A lone tyrosine near the end of the target's last helix marks one edge of a long, mostly helical site lined with hydrophobic and charged side chains. The target is a protein from Archangium that contains a histidine kinase dimerization/phospho-acceptor domain, and the binder is an 87-residue minibinder with two helices.

Target sequence: MVPTPPTPSLPGVPERLRHVLSSVLEEEGACVPAPVRERILEALDAQLSTLLQDEHARELERRRQFVSRLSHDLRNHLSAARMGAQMIVRCPENVERVLAFSGKILDGIERADRKIQEMLDAYRPQG

Starting binder: SRIASMLREILRTLARQLERVAEIEALLQEAEERLEEEEEEEEEEEEEEEEEEEEFIEFLREQLRMMKQQIRILIKLVRVLLRILRR

The two are predicted to dock like this:
């Protein structure tokens, strides 16, 4: 499974819900006393703040896990490529083996480069 | 020849990796400048936004380290292939 890149924050459902409820309370203002209306809005704000904080914390954890997985995969590739290069340097006389290991190292670097580009694209604003 | 073809592919890849290093270094410098500006403004920034920027900076630094090692590997391959070709 390919890890999900982090996404930028957008106004969420809690913020849109707060706007809708405030509009309804304004339309029904003659039926709801102002102190009761203020307490309803305060309770709504508290609940929405908690939901927004929880969603932000989950997004940070997803980003941390994504970076950790990517770094682990890239370190494993680099270790294998370093070992392959050492073998080529020590025993360069087998040309077929040198060509085969060189090709494998290039393929691995190309795969890593595509993953890095995907991550950079996900972090950059479009435009 | 097959060695010459492989050498050309390695040099092409090396050129691409050097361009990527420059791109990442520019992004890293921009991110570090943004973080310094937030600290200098003396207004409380949201702790969560600073943590996100620090994580992005660490991600860029890790990618830069890995790319520099990939470049060293490619340079070693170039030297071996040139040695074989000169024979």
């Amino acid at each position: 499974m390919v890890p999900t890149p982090p996404t930028p924050s957008l106004p969420g459902v809690p913020e849109r819900l707060r706007h809708v409820l405030s509009s309804v309370l304004e339309e029904e203002g003659a039926c709801v006393p102002a102190p009761v209306r203020e307490r309803i809005l305060e309770a709504l704000d508290a609940q929405l703040s908690t939901l927004l904080q929880d969603e932000h914390a989950r997004e940070l954890e997803r980003r941390r896990q994504f970076v950790s997985r990517l770094s682990h995969d890239l370190r494993n590739h680099l270790s294998a490529a370093r070992m392959g290069a050492q073998m080529i340097v020590r025993c360069p006389e087998n040309v077929e083996r040198v060509l085969a290991f060189s090709g494998k190292i290039l393929d691995g670097i190309e795969r890593a480069d595509r993953k890095i580009q995907e991550m950079l694209d996900a972090y950059r604003p479009q435009g | 020849s097959r060695i010459a073809s492989m050498l050309r592919e390695i040099l092409r890849t090396l050129a691409r990796q050097l361009e990527r290093v420059a791109e990442i270094e520019a992004l890293l410098q921009e991110a570090e400048e943004r973080l310094e500006e937030e600290e200098e403004e003396e207004e409380e920034e949201e702790e969560e936004e600073e943590e996100e920027e620090e994580e992005f900076i660490e991600f860029l630094r890790e990618q830069l380290r890995m790319m520099k090692q990939q470049i060293r590997i490619l340079i070693k391959l170039v030297r071996v292939l040139l040695r074989i070709l000169r024979r």

Every structure and effect described here comes from computational prediction, with none measured. All replacements are in the binder, and each mutant is built on and compared with the working design, the best one so far.

## Mutant 1: I10L, E55A and F56R

Together, I10L, E55A and F56R are predicted to destabilize the complex. In the starting binder, I10 on the first helix packs against target L106, while on the second helix E55 grazes target L60 and F56 rests on target Y123. The mutant has no reliable pose, so its contacts cannot be read and no single replacement can be blamed. None is kept.

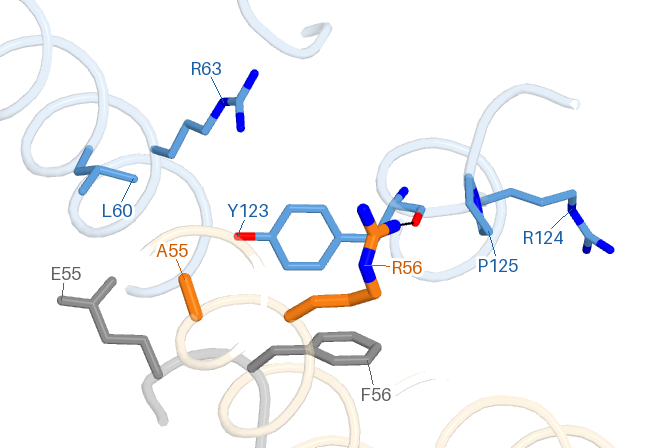
F56R and E55A near target L60, R63 and Y123, with old side chains in gray, new ones in orange and target residues in blue. These views use one predicted model apiece and draw its polar contacts as dashes; some don't hold up in repeat predictions, and the text doesn't count them.

## Mutant 2: I73E

I73E is predicted to make the complex less stable. Binder I73, on the second helix, packs against target A81 and R82, and with glutamate there the binder cannot be placed with confidence. A nearby arginine might seem to invite an acid, but the position probably needs a nonpolar surface, and partly burying a carboxylate is costly. I73 stays.

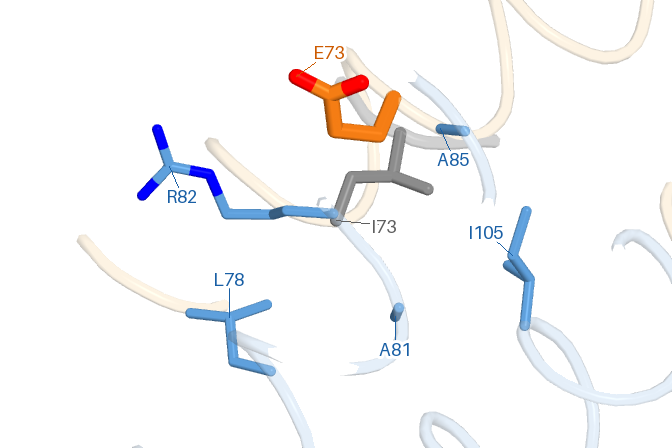
I73E beside target L78, A81, R82 and A85.

## Mutant 3: F56M

With F56M, predicted stability is essentially unchanged. Methionine packs on target Y123 as phenylalanine does, although farther along the helix binder V80 loses touch with target V89. The contact with the tyrosine apparently does not require a second aromatic ring. The working design retains F56.

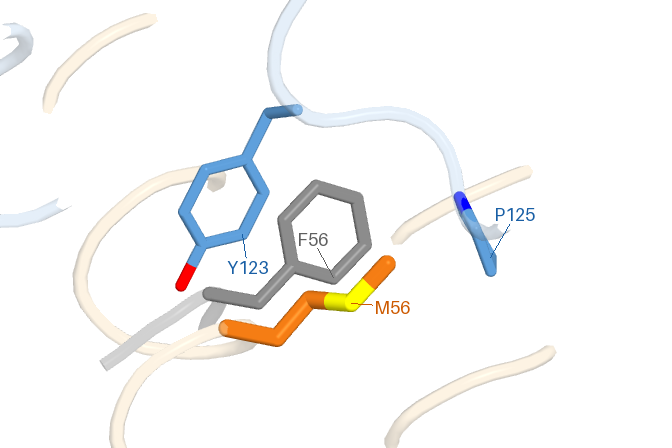
F56M next to target Y123 and P125.

## Mutant 4: R2A

R2A is predicted to leave the complex about as stable as before. At the start of the binder's first helix, R2 forms a salt bridge with target E96 and lies against target L99, whereas alanine only brushes L99. A salt bridge at a helix end is likely to be well solvated, which may be why it contributes so little. The replacement is not adopted.

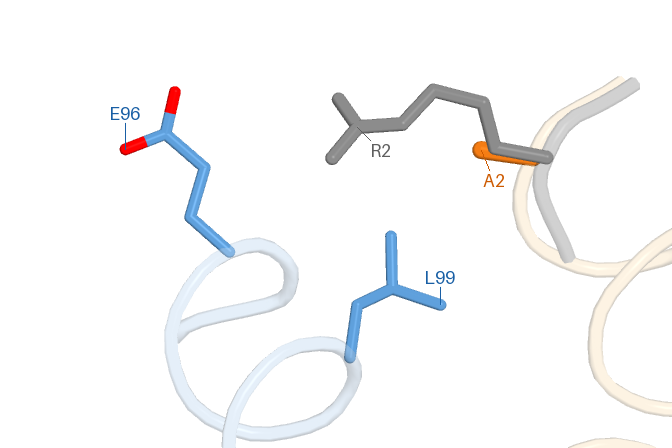
R2A with target E96 and L99.

## Mutant 5: I10Y, E51F and F59Y

The combination of I10Y, E51F and F59Y is predicted to destabilize the complex. Beforehand, binder I10 sits on target L106, E51 just reaches target L60, and F59 packs against target V67 and M119. Afterward there is no trustworthy pose. All three replacements add bulk, so crowding is plausible, but this mutant cannot show where. The set is discarded.

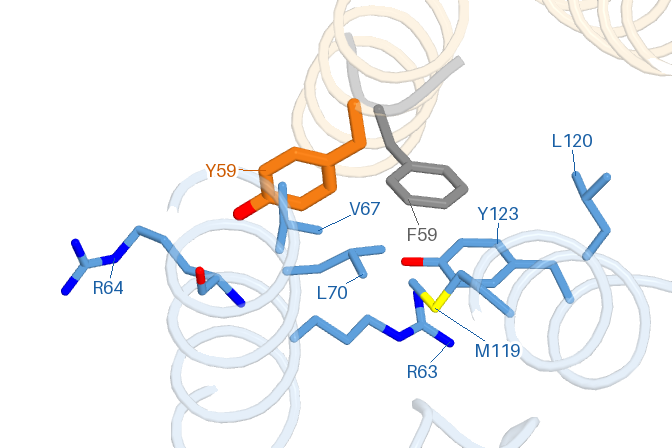
F59Y, with the mutant laid onto the earlier design's pose, among target residues including V67, L70 and M119.

## Mutant 6: E51Q

E51Q has no appreciable effect on predicted stability. The glutamate, on the binder's second helix, makes only glancing contact with target L60, and the glutamine makes no lasting contact at all. The position seems too peripheral for its charge to matter, and E51 remains.

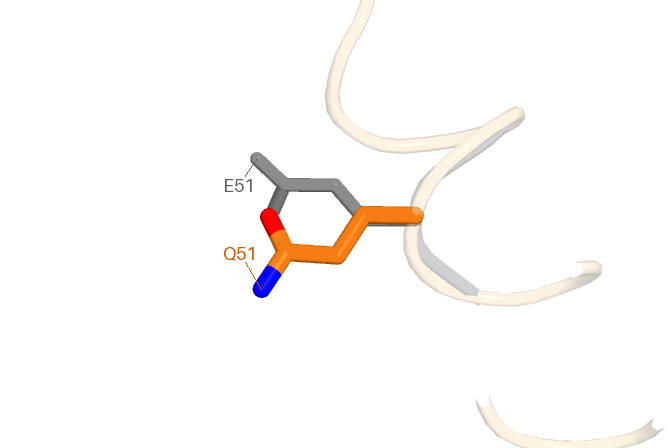
E51Q, with the old binder laid onto the new pose and no target residue close enough to be drawn.

## Mutant 7: R2E, L77A and V80E

Destabilization is predicted when R2E, L77A and V80E are made together. In the working design, R2 pairs with target E96, L77 packs on target S102 and I105, and V80 packs on target I88 and V89. The mutant yields no dependable pose. Each replacement is suspect: the first puts an acid near an acid, the second removes packing, and the third brings charge to a hydrophobic patch. Their effects cannot be separated, and all are dropped.

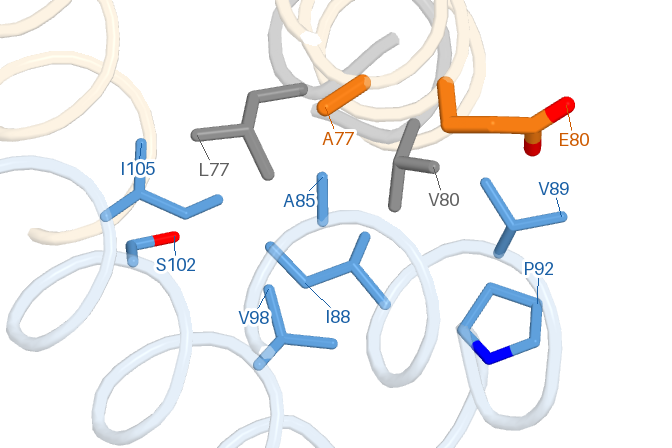
V80E and L77A facing target I88, V89, S102 and I105.

## Mutant 8: E48A

For E48A, the prediction is a complex of much the same stability. Binder E48 lies against target H56, and alanine gives up that contact. Like its neighbor E51, this second-helix glutamate appears to sit outside the part of the interface that matters. The working design is unchanged.

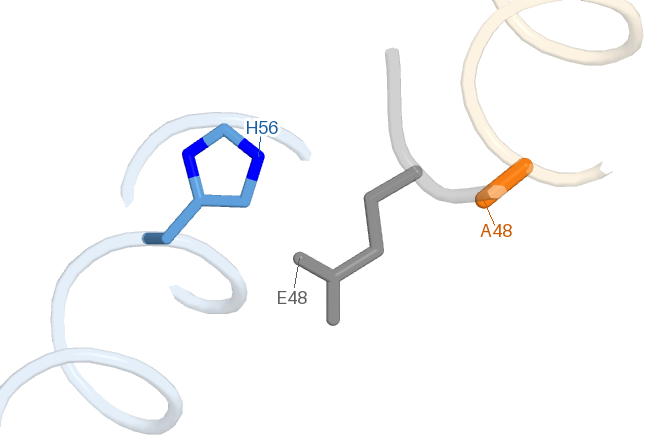
E48A near target H56.

## Mutant 9: F59Y

On its own, F59Y is predicted to destabilize the complex. Binder F59 packs against target V67 and M119, and adding just a hydroxyl leaves the binder without a credible pose. The likely reason is that the ring points into a snug, nonpolar spot where a hydroxyl finds neither room nor a hydrogen-bond partner. This replacement could be enough to explain mutant 5, though it does not clear the other two made there. F59 is retained.

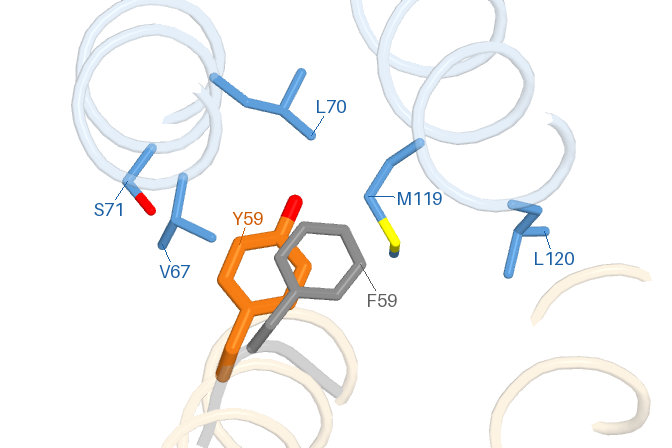
F59Y among target V67, L70, S71, M119 and L120.

## Mutant 10: R2W, M6E and V80L

R2W, M6E and V80L jointly are predicted to lower the stability of the complex. Binder R2 and M6 share target L99, with R2 also reaching target E96 and M6 target S102, while V80 meets target I88 and V89. No convincing pose emerges for the mutant. A charge in place of the packed methionine is a reasonable suspect, but the two larger side chains could also interfere. None carries forward.

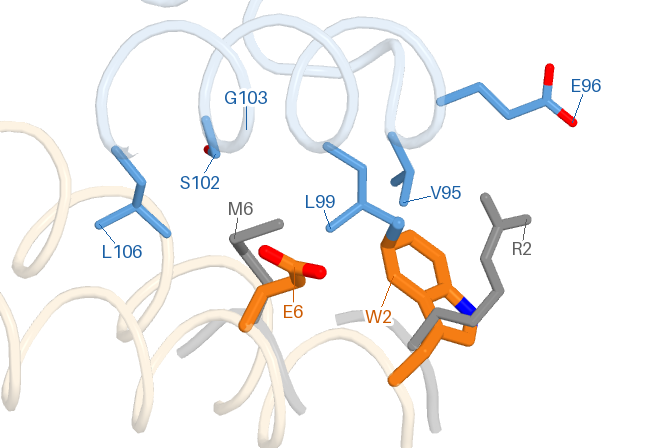
M6E and R2W near target E96, L99, S102 and L106.

## Mutant 11: Q70F

Q70F is predicted to stabilize the complex by a large margin. The glutamine, on the binder's second helix, packs only on target I109. Phenylalanine keeps that contact and also reaches target H77, L78 and A112, spanning the two target helices. The ring probably fills a largely hydrophobic pocket that the polar amide leaves underused. Elsewhere, binder R16 gains a salt bridge with target E110, and binder V80 loses target V89. This mutant becomes the working design.

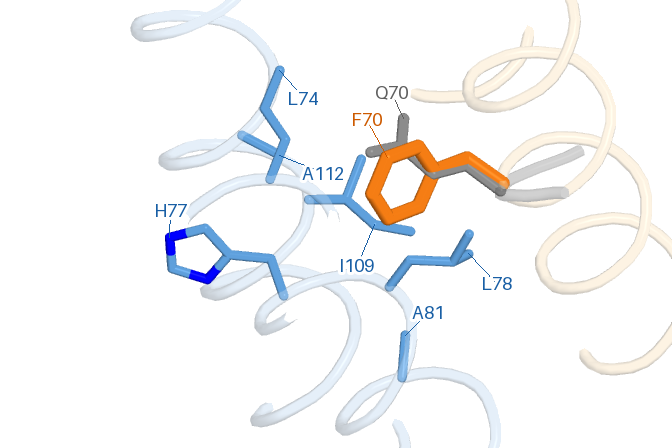
Q70F with target H77, L78, I109 and A112.

## Mutant 12: E9R

Further stabilization is predicted for E9R. On the binder's first helix, E9 only skims target L106, whereas arginine packs along it and forms salt bridges with target D107 and E110. The reversal plausibly turns repulsion from an acidic patch into attraction, while the long aliphatic stem covers the leucine. Binder R16 gives up its bridge to E110, and binder F59 trades contact with target Y123 for target L70. R9 joins F70 in the working design.

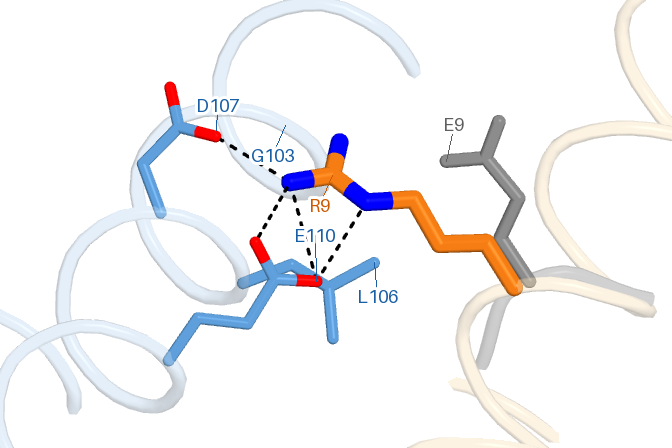
E9R beside target L106, D107 and E110.

## Mutant 13: I84L

I84L makes little difference to the predicted stability of the complex. Near the end of the binder's second helix, isoleucine packs on target V95 and V98. Leucine keeps both and adds target E93, in the adjoining loop. Either side chain seems to cover this patch adequately, and the replacement is not taken up here.

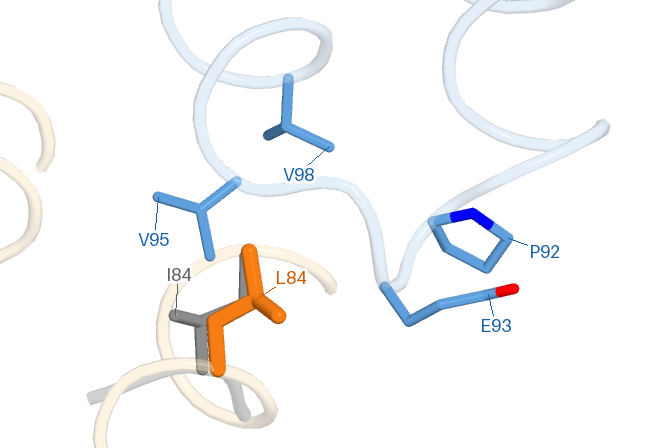
I84L near target P92, E93, V95 and V98.

## Mutant 14: I10A, R34Y and I84L

Made together, I10A, R34Y and I84L are predicted to stabilize the complex. Binder A10 still packs on target L106, and L84 again reaches target E93 alongside V95 and V98. On the first helix, R34 has only a fleeting contact with target P125, and Y34 has no consistent partner. Binder T13 gains target I109, and binder L77 shifts from target I105 to L106.

A smaller residue at position 10 may let the helices settle differently around L106, which would be compatible with the earlier mutants carrying leucine or tyrosine there. That remains conjecture: I84L alone is neutral, but neither of the other replacements is tested singly. All three enter the working design.

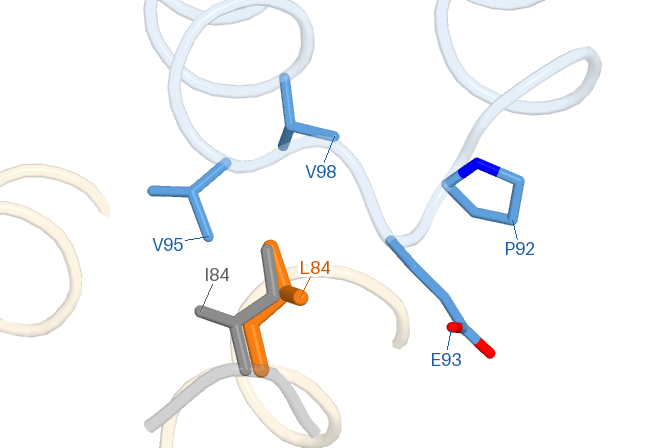
I84L, one of this mutant's replacements, with target P92, E93, V95 and V98.

## Mutant 15: F56M

In the current background, F56M is predicted to neither stabilize nor destabilize the complex appreciably. Binder F56 now packs on target P3 as well as Y123, and methionine holds both while adding target V2. Binder E52 gains a hydrogen bond to target H56, and binder R20 loses its packing on target D113. As in mutant 3, a flexible hydrophobic side chain appears to serve as well as the ring. F56 stays.

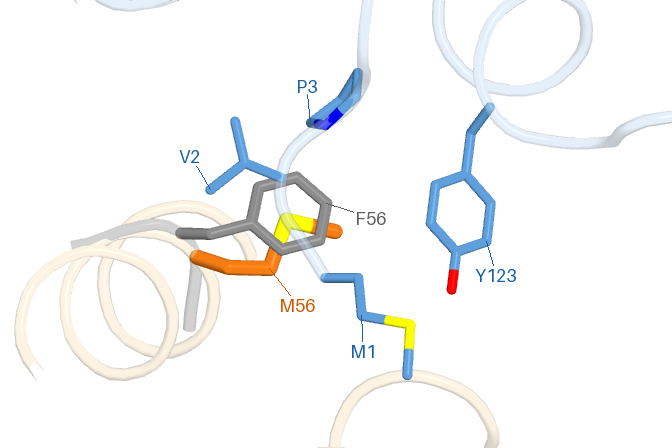
F56M against target V2, P3 and Y123.

## Mutant 16: T13L

T13L leaves predicted stability roughly where it was. Threonine, on the binder's first helix, packs on target L106 and I109, and leucine extends this to target E110. Binder I24 picks up target M119 and binder E30 target P3, while binder R20 loses packing on target D113. The contacts do not explain why the added packing brings no benefit. T13 is kept.

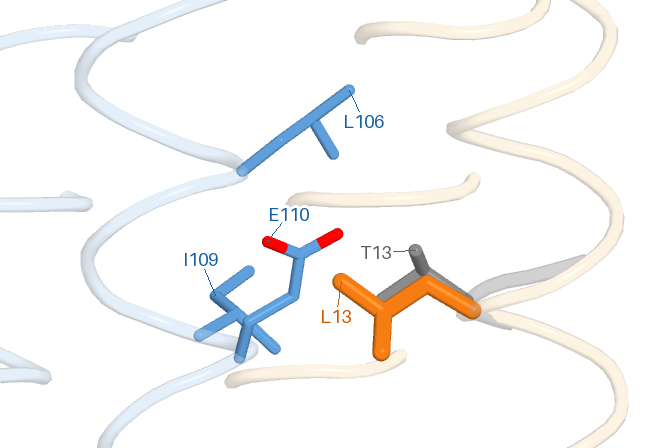
T13L alongside target L106, I109 and E110.

## What the target wants

The best design overall is mutant 14, which carries E9R, I10A, R34Y, Q70F and I84L. It has a confidently modelled interface and is predicted to form a far more stable complex than the starting binder.

Final binder: SRIASMLRRALRTLARQLERVAEIEALLQEAEEYLEEEEEEEEEEEEEEEEEEEEFIEFLREQLRMMKQFIRILIKLVRVLLRLLRR

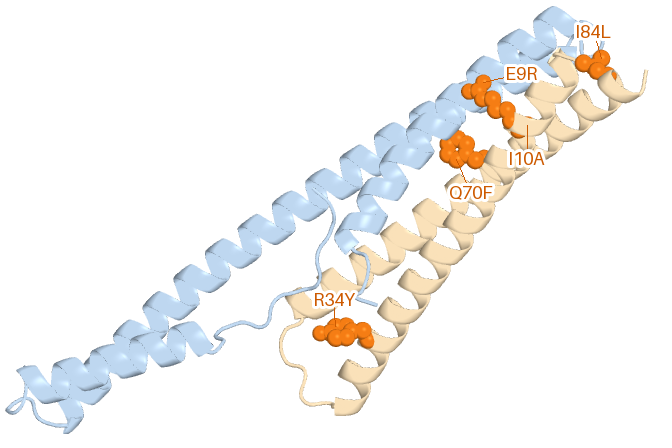
The final complex, with the target in pale blue, the binder in pale orange and side chains that differ from the start as orange spheres.

The predictions favor a hydrophobic stripe along the binder's second helix. Its clearest features are phenylalanine at 70, set among target H77, L78, I109 and A112, phenylalanine at 59 against target V67 and L70, and isoleucine at 73 against target A81 and R82. Binder M66, L74, L77 and V80 continue the stripe in the model, though none is tested alone.

On the first helix, the predictions favor positive charge toward the target's acidic residues, with arginine at 9 meeting D107 and E110. Binder R16 and R20 pair similarly with target D113, but their contribution is untested. Binder M6, A10 and T13 gather around target L106, with support for the alanine coming only from a combined mutant.

The margins appear more forgiving: binder positions 2, 48 and 51 can lose their charge, 56 accepts methionine, and 13 and 84 accept leucine, all without clear predicted gain. The things to avoid are a hydroxyl on the ring at 59, an acid at 73 or 9, and a return to glutamine at 70. More tentatively, the predictions also disfavor acids at the packed positions 6 and 80.